The starting design is a 123-residue nanobody modelled against PqqD from Cyanophyceae, a peptide chaperone in pyrroloquinoline quinone biosynthesis. Nothing here comes from a binding experiment: every structure and outcome is computed.

Target sequence: MIEEERVYYLDNLGFASGVRLHWSTARQQHWLLFPEGALFLNPTAVAILSICDGYRSFTAISQILSSQFCDVDINQVQNLLLQMLKRGLLINKTP

Starting nanobody: EVQLVESGGGLVQAGGSLRLSCAASGFTVGSNTVGWYRQAPGKQRVVVASISSAIGEFYSNSVKGRFTISRDNAKNTVYLQMNSLKPEDTAVYYCAKEETTTSGLRLSIFLYWGQGTQVTVSS

Modelled complex:
Amino acid sequence: MIEEERVYYLDNLGFASGVRLHWSTARQQHWLLFPEGALFLNPTAVAILSICDGYRSFTAISQILSSQFCDVDINQVQNLLLQMLKRGLLINKTP
Amino acid sequence: EVQLVESGGGLVQAGGSLRLSCAASGFTVGSNTVGWYRQAPGKQRVVVASISSAIGEFYSNSVKGRFTISRDNAKNTVYLQMNSLKPEDTAVYYCAKEETTTSGLRLSIFLYWGQGTQVTVSS
């Protein structure tokens, strides 16, 4: 049932060095490339990642998304941020 | 009770194609993260591809461009279309549900596994 439990911190997230969003004209989709593989992003994921500037709390991220979109699922936002942290694509940029 | 049942494995020649199915119960695939993993003999189980309602699709380097993960929400089923198969793809393939729980700023990840389906690619 449980394979692994890890603790992650969701504040001050930004892209790891050298990680950036790319656009694929062929797929009409944003994507990230990293050593383990490729991640093809839906539009909601792009919106969330675009506001991860290294200086925002999770509460601030949630408030921004709720002001821009009608039906924000906070659990899915947390899920996305967790997946990015697990892959090392986002890191905590705190001093 | 979360259950995942894989099917569609078998013997196929190199260059061929195979489609795996993962029938899910106890949760909805459309609102969760479901992935395909594989374990070759004597190796650790590794992720191949995953599909997440929150993110999109992940593919490992070894399969990107050849494998496609998809889902059918009406059938509550996740698929792995495997094209251009190589002998190195020989493994037991497992479907898994990734569950995230939150307590404050603490995030926990759990995996629920199916029983696996054997894929054998002959040269």

Residues are numbered sequentially along each chain, not by an antibody scheme. The binder's CDR2 loop runs alongside target residues 34 to 42, pairing backbone with backbone. Binder Ile55 rests against the target's Leu39 and Leu80, binder Phe58 meets target Phe34, and binder Glu57 forms a salt bridge with target Arg27. CDR3 lies across the target's N-terminal segment and the helix carrying Leu82 and Lys86. This design is the first lead, and each mutant is made from the current lead and compared with it.

What happens on changing binder Leu111 to His, in CDR3?

Result: The mutant is predicted to bind far more tightly and becomes the current lead. Leucine only grazes the target's first residues, whereas histidine lies against target Glu3 and hydrogen-bonds to it through both backbone and side chain. Binder Ile109 also gains backbone pairing with that glutamate, though binder Tyr112 loses touch with target Met1. A polar ring probably suits this acidic neighbour better than a hydrocarbon does.

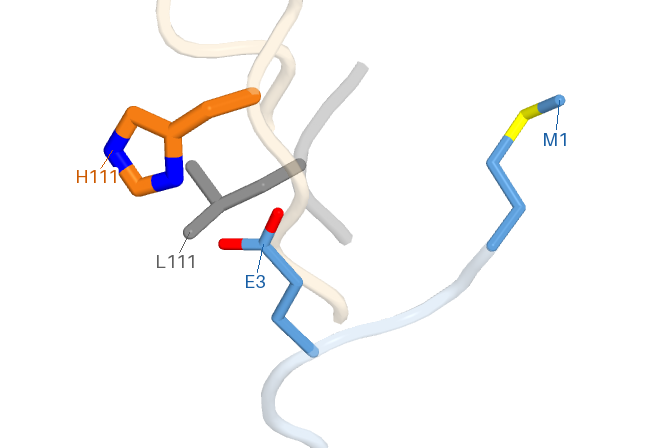
Leu111 to His, with the old side chain in gray, the new one in orange, and target Met1 and Glu3 in blue. Each close-up shows one of several predicted models, with close polar atoms joined by dashes; the description keeps to bonds found in a majority of the models.

What about Ala54 to Leu in CDR2, together with Thr100 to Ile in CDR3?

Result: The pair is predicted to stabilize the complex, and both mutations are carried forward. Binder Ala54 offers a backbone hydrogen bond to target Asn42, while leucine reaches Gln76, Asn79 and Leu80 on the target helix. At binder position 100, a hydrogen bond to target Gln83 gives way to packing against it. More nonpolar surface on the helix may explain the gain, but neither mutation can be credited alone.

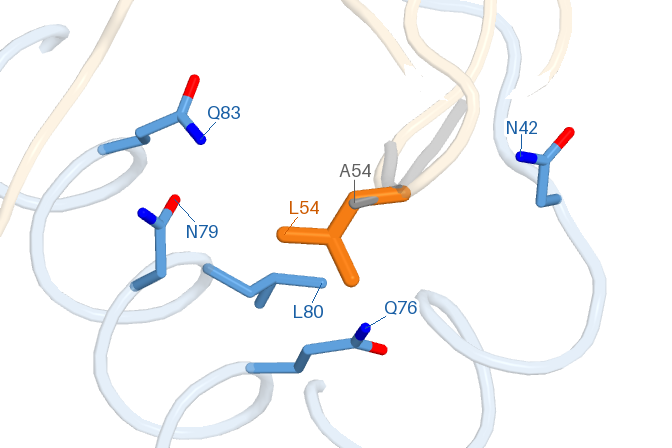
Ala54 to Leu, with target Asn42, Gln76, Asn79 and Leu80.

How does Phe110 to Lys, in CDR3, fare?

Result: Predicted binding is essentially unchanged, and the current lead stays. Either side chain rests on target Met1, which suggests that this contact does not need an aromatic ring.

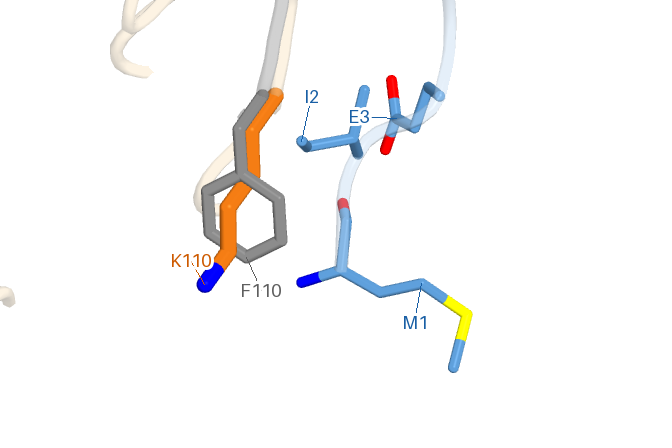
Phe110 to Lys, beside target Met1, Ile2 and Glu3.

What does Ser108 to Thr do in the same loop?

Result: The calculation has no real preference, so serine is kept. It sits against target Ile2, while threonine only brushes the target's Glu4 and Glu5. The extra methyl group appears to add nothing useful.

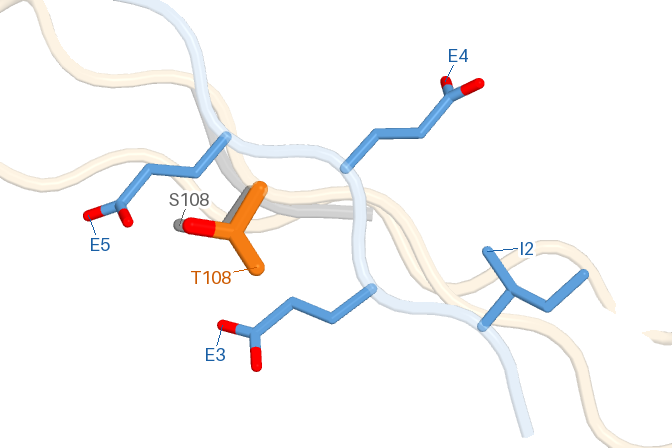
Ser108 to Thr, with target residues Ile2 through Glu5.

What follows from Ser53 to Arg in CDR2, combined with Leu105 to Trp in CDR3?

Result: This mutant is strongly disfavored by the calculation. In the current lead, binder Ser53 makes a backbone hydrogen bond to target Asn42, and binder Leu105 lies against target Tyr8 and Leu10, pairing with the tyrosine's backbone. The mutant cannot be placed reliably. Both replacements are bulkier, so crowding is plausible at either site.

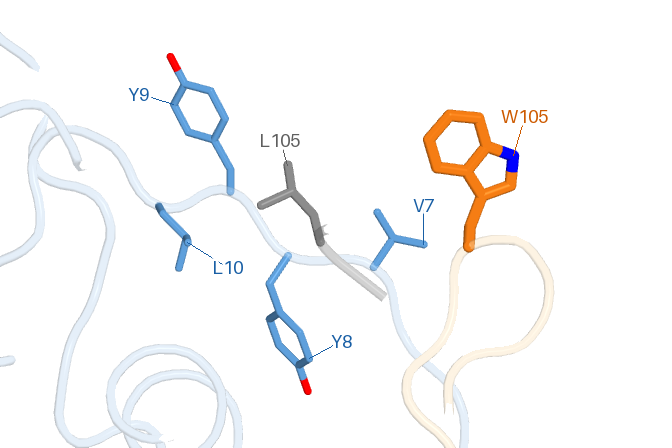
Leu105 to Trp, overlaid on the earlier design's pose, with target residues Val7 through Leu10.

How does CDR2 respond to Ile55 to Leu plus Phe58 to Gln?

Result: The mutant is expected to be a much weaker binder. Binder Ile55 normally nestles among the target's Leu39, Leu80, Gln83 and Met84, and binder Phe58 covers target Phe34, Glu36 and Gly37. No dependable pose emerges after the change. Altered branching or the loss of the ring could each spoil the fit.

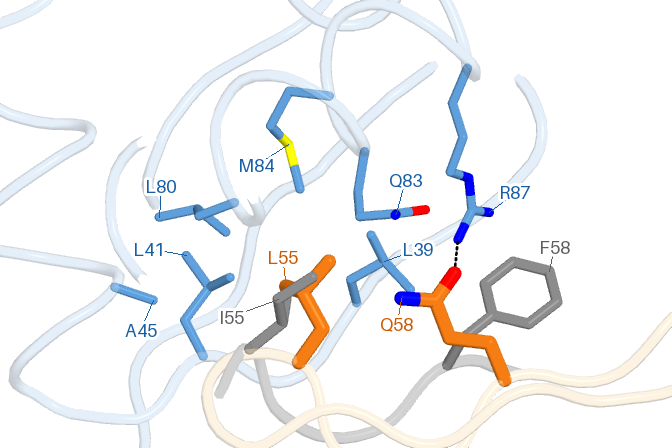
Ile55 to Leu and Phe58 to Gln, with target Leu39, Leu80, Met84 and Arg87.

What is the effect of Phe58 to Tyr along with Phe110 to Lys?

Result: Together they are predicted to destabilize the complex greatly. The tyrosine still meets target Phe34 and Gly37, exchanging Glu36 for Leu39, and the lysine keeps target Met1. Because the lysine alone is neutral, suspicion falls on the added hydroxyl, although the contacts do not explain so large a loss.

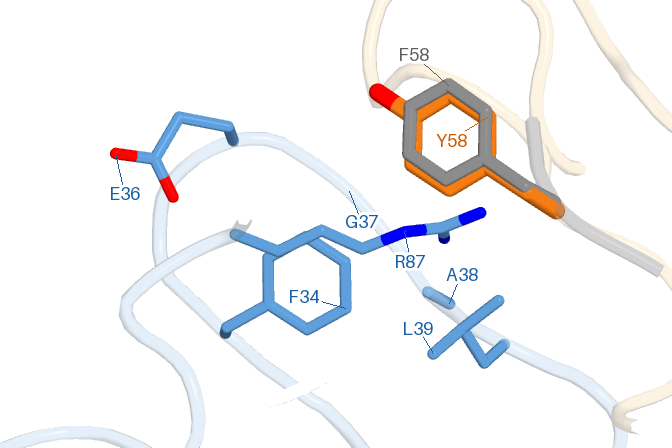
Phe58 to Tyr, with target Phe34, Glu36, Gly37 and Leu39.

What if CDR3 carries both Leu105 to Met and Arg106 to Ala?

Result: It is predicted to bind far more weakly. Binder Arg106 lies along target Glu5 and Val7 and forms a salt bridge with the glutamate, whereas alanine touches target Tyr9. Binder position 105 leaves target Tyr8 and Leu10 for Asp11, losing its backbone pairing. The loop seems to slip along the target, though either mutation could be responsible.

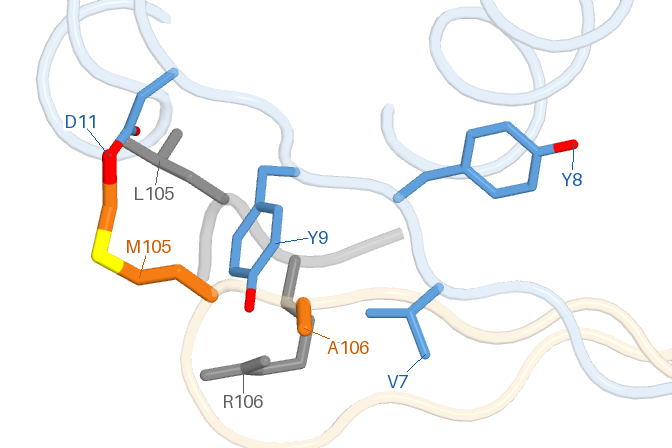
Leu105 to Met and Arg106 to Ala, with the old binder overlaid on the new pose, near target Val7, Tyr8, Tyr9 and Asp11.

How does Phe58 to Asn fare?

Result: The calculation strongly disfavors it and finds no reliable placement. A small polar amide probably cannot replace the broad ring that covers the target's Phe34 and Gly37.

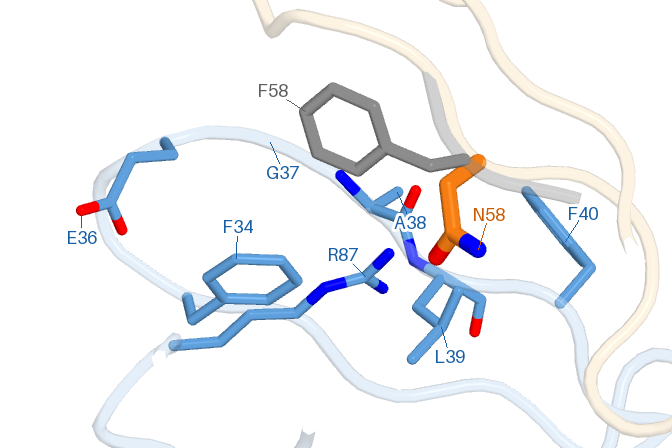
Phe58 to Asn, overlaid on the earlier design's pose, with target Phe34, Glu36 and Gly37.

What comes of pairing Ser53 to Gly with Phe110 to Lys?

Result: A weaker binder is expected. Glycine keeps the backbone hydrogen bond to target Asn42, while the lysine now only skims target Met1. Since the lysine is tolerated alone, glycine is the likelier cause, perhaps because it makes CDR2 more flexible.

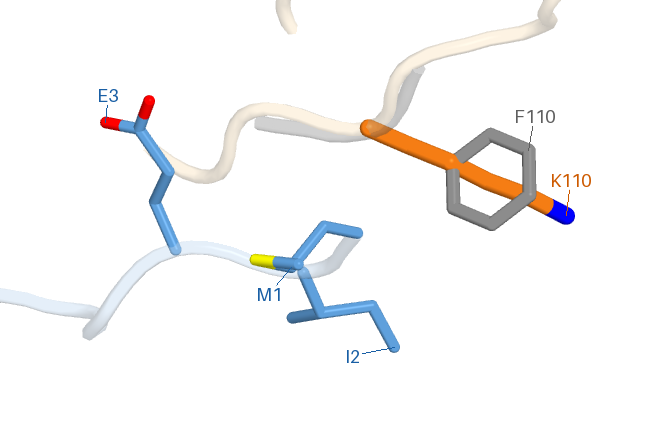
Phe110 to Lys in this double mutant, with target Met1, Ile2 and Glu3.

What about Phe58 to Glu?

Result: Binding is predicted to be much weaker, and the mutant's position on the target is uncertain. Glutamate removes the ring that meets target Phe34 and would put a negative charge near target Glu36. Both effects may contribute.

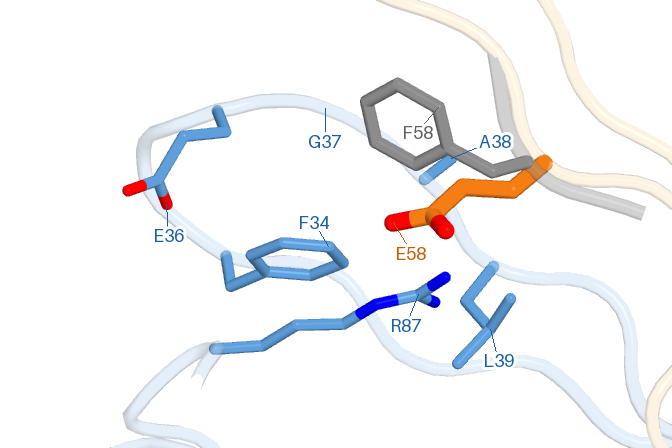
Phe58 to Glu, overlaid on the earlier design's pose, with target Phe34, Glu36 and Arg87.

What do Leu54 to Ser and Phe58 to Tyr do together?

Result: They are predicted to destabilize the complex severely. Serine makes only glancing contacts where leucine lies against target Gln76, Asn79 and Leu80. Tyrosine keeps target Phe34 and Gly37 and hydrogen-bonds to the backbone of Glu36, and binder Thr102 gains a hydrogen bond to target Asn79. These new bonds apparently fail to compensate, and the cost cannot be divided between the mutations.

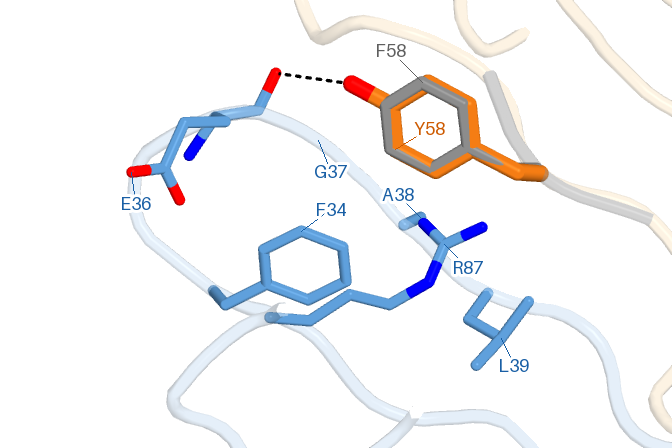
Phe58 to Tyr in this double mutant, with target Phe34, Glu36 and Gly37.

What happens with Ser52 to Asn, in CDR2?

Result: The mutation is heavily disfavored by the calculation. Serine makes a backbone hydrogen bond to target Asn42, and the mutant has no trustworthy pose. Asparagine could in principle make the same bond, so the contacts leave this loss unexplained.

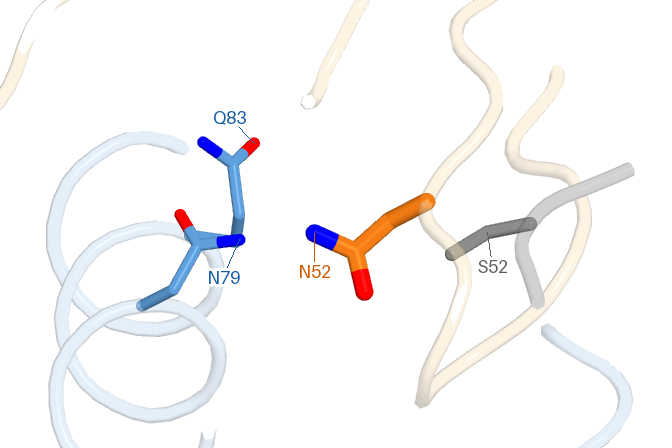
Ser52 to Asn, with target Asn79 and Gln83.

How does CDR3 respond to Ile109 to Thr?

Result: This mutant is expected to be a stronger binder and becomes the current lead. Threonine preserves the backbone pairing with target Glu3 and Glu4 and the contact with Lys86, but no longer packs against Glu4. Binder Phe110 gains contact with target Ile2. A smaller, polar side chain may suit these charged surroundings while keeping the branched shape that favors an extended backbone.

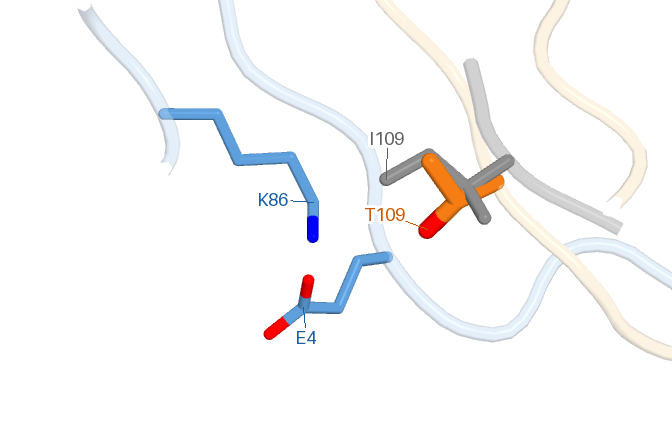
Ile109 to Thr, with target Glu4 and Lys86.

What is the effect of Ile55 to Asn?

Result: The mutant is predicted to bind far more weakly, with no settled pose. Isoleucine sits against target Leu39, Leu80 and Gln83 while its backbone pairs with target Asn42. Burying an amide among those leucines is probably costly.

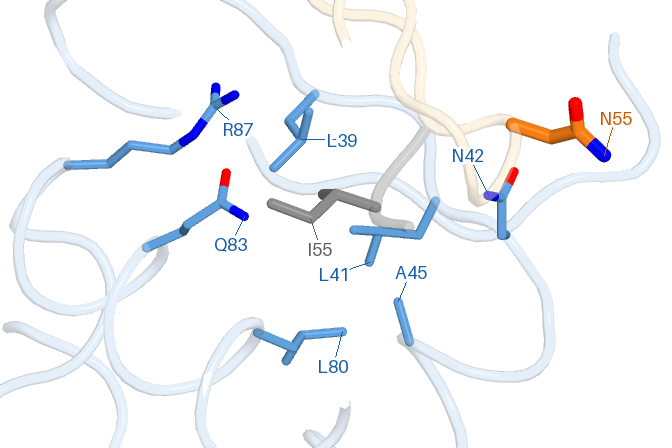
Ile55 to Asn, overlaid on the earlier design's pose, with target Leu39, Asn42, Leu80 and Gln83.

And what of Ile55 to Thr?

Result: A much weaker binder is again expected, and it cannot be positioned with confidence. Threonine branches like isoleucine but is shorter and polar, so branching alone seems insufficient beside the target's Leu39 and Leu80.

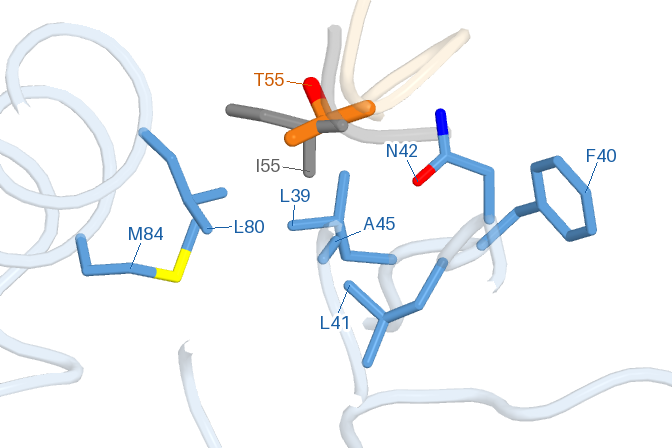
Ile55 to Thr, with target Leu39, Leu41, Leu80 and Met84.

What follows from Arg106 to Ser together with Leu107 to Val?

Result: The pair is strongly disfavored by the calculation, and the current lead stands. Binder Arg106 supplies the salt bridge to target Glu5. Binder Leu107 pairs with the backbone of target Arg6 and fits among Tyr8, Leu82, Gln83 and Lys86. The mutant yields no reliable pose. Shortening both side chains plausibly loosens CDR3, but their separate effects are unknown.

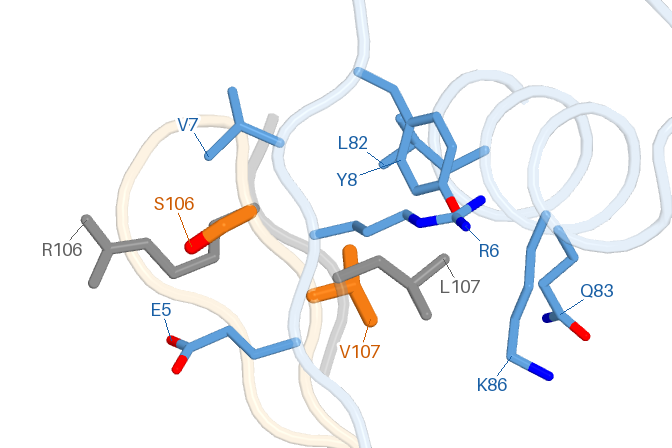
Arg106 to Ser and Leu107 to Val, overlaid on the earlier design's pose, with target Glu5, Tyr8, Leu82 and Lys86.

The best design overall carries Ala54 to Leu, Thr100 to Ile, Ile109 to Thr and Leu111 to His. It is predicted to bind far more tightly than the start, through a confidently modelled interface.

Final nanobody: EVQLVESGGGLVQAGGSLRLSCAASGFTVGSNTVGWYRQAPGKQRVVVASISSLIGEFYSNSVKGRFTISRDNAKNTVYLQMNSLKPEDTAVYYCAKEEITTSGLRLSTFHYWGQGTQVTVSS

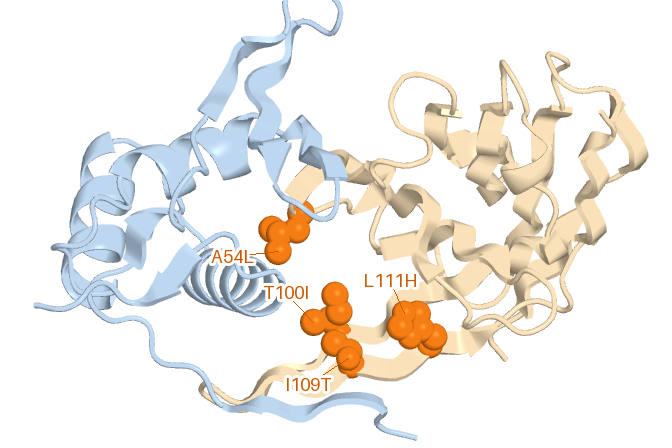
The whole final complex, with the target in pale blue, the binder in pale orange and the side chains that differ from the start as orange spheres.

What does this target want from a binder?

The predictions favor backbone pairing along two target stretches, Glu36 to Asn42 and Glu3 to Tyr8, supported by closely fitting side chains. In CDR2, they favor isoleucine at binder position 55 against target Leu39 and Leu80, and phenylalanine at 58 against target Phe34. Leucine at binder position 54 and isoleucine at 100, tested as a pair, are preferred along the target helix.

In CDR3, the calculation favors keeping binder Leu105, Arg106 and Leu107, which combine nonpolar packing around target Tyr8 with a salt bridge to target Glu5. Near the target's acidic N-terminal segment, it prefers polar residues: threonine at binder position 109 and histidine at 111. Binder positions 108 and 110 tolerate threonine and lysine respectively, without benefit.

The predictions argue against polar replacements at binder positions 55 and 58, even tyrosine at the latter, and against replacing binder Ser52 or Ser53 or trimming the side chains at 106 and 107. Several of these warnings rest on double mutants, so they apply most firmly to the combinations tried.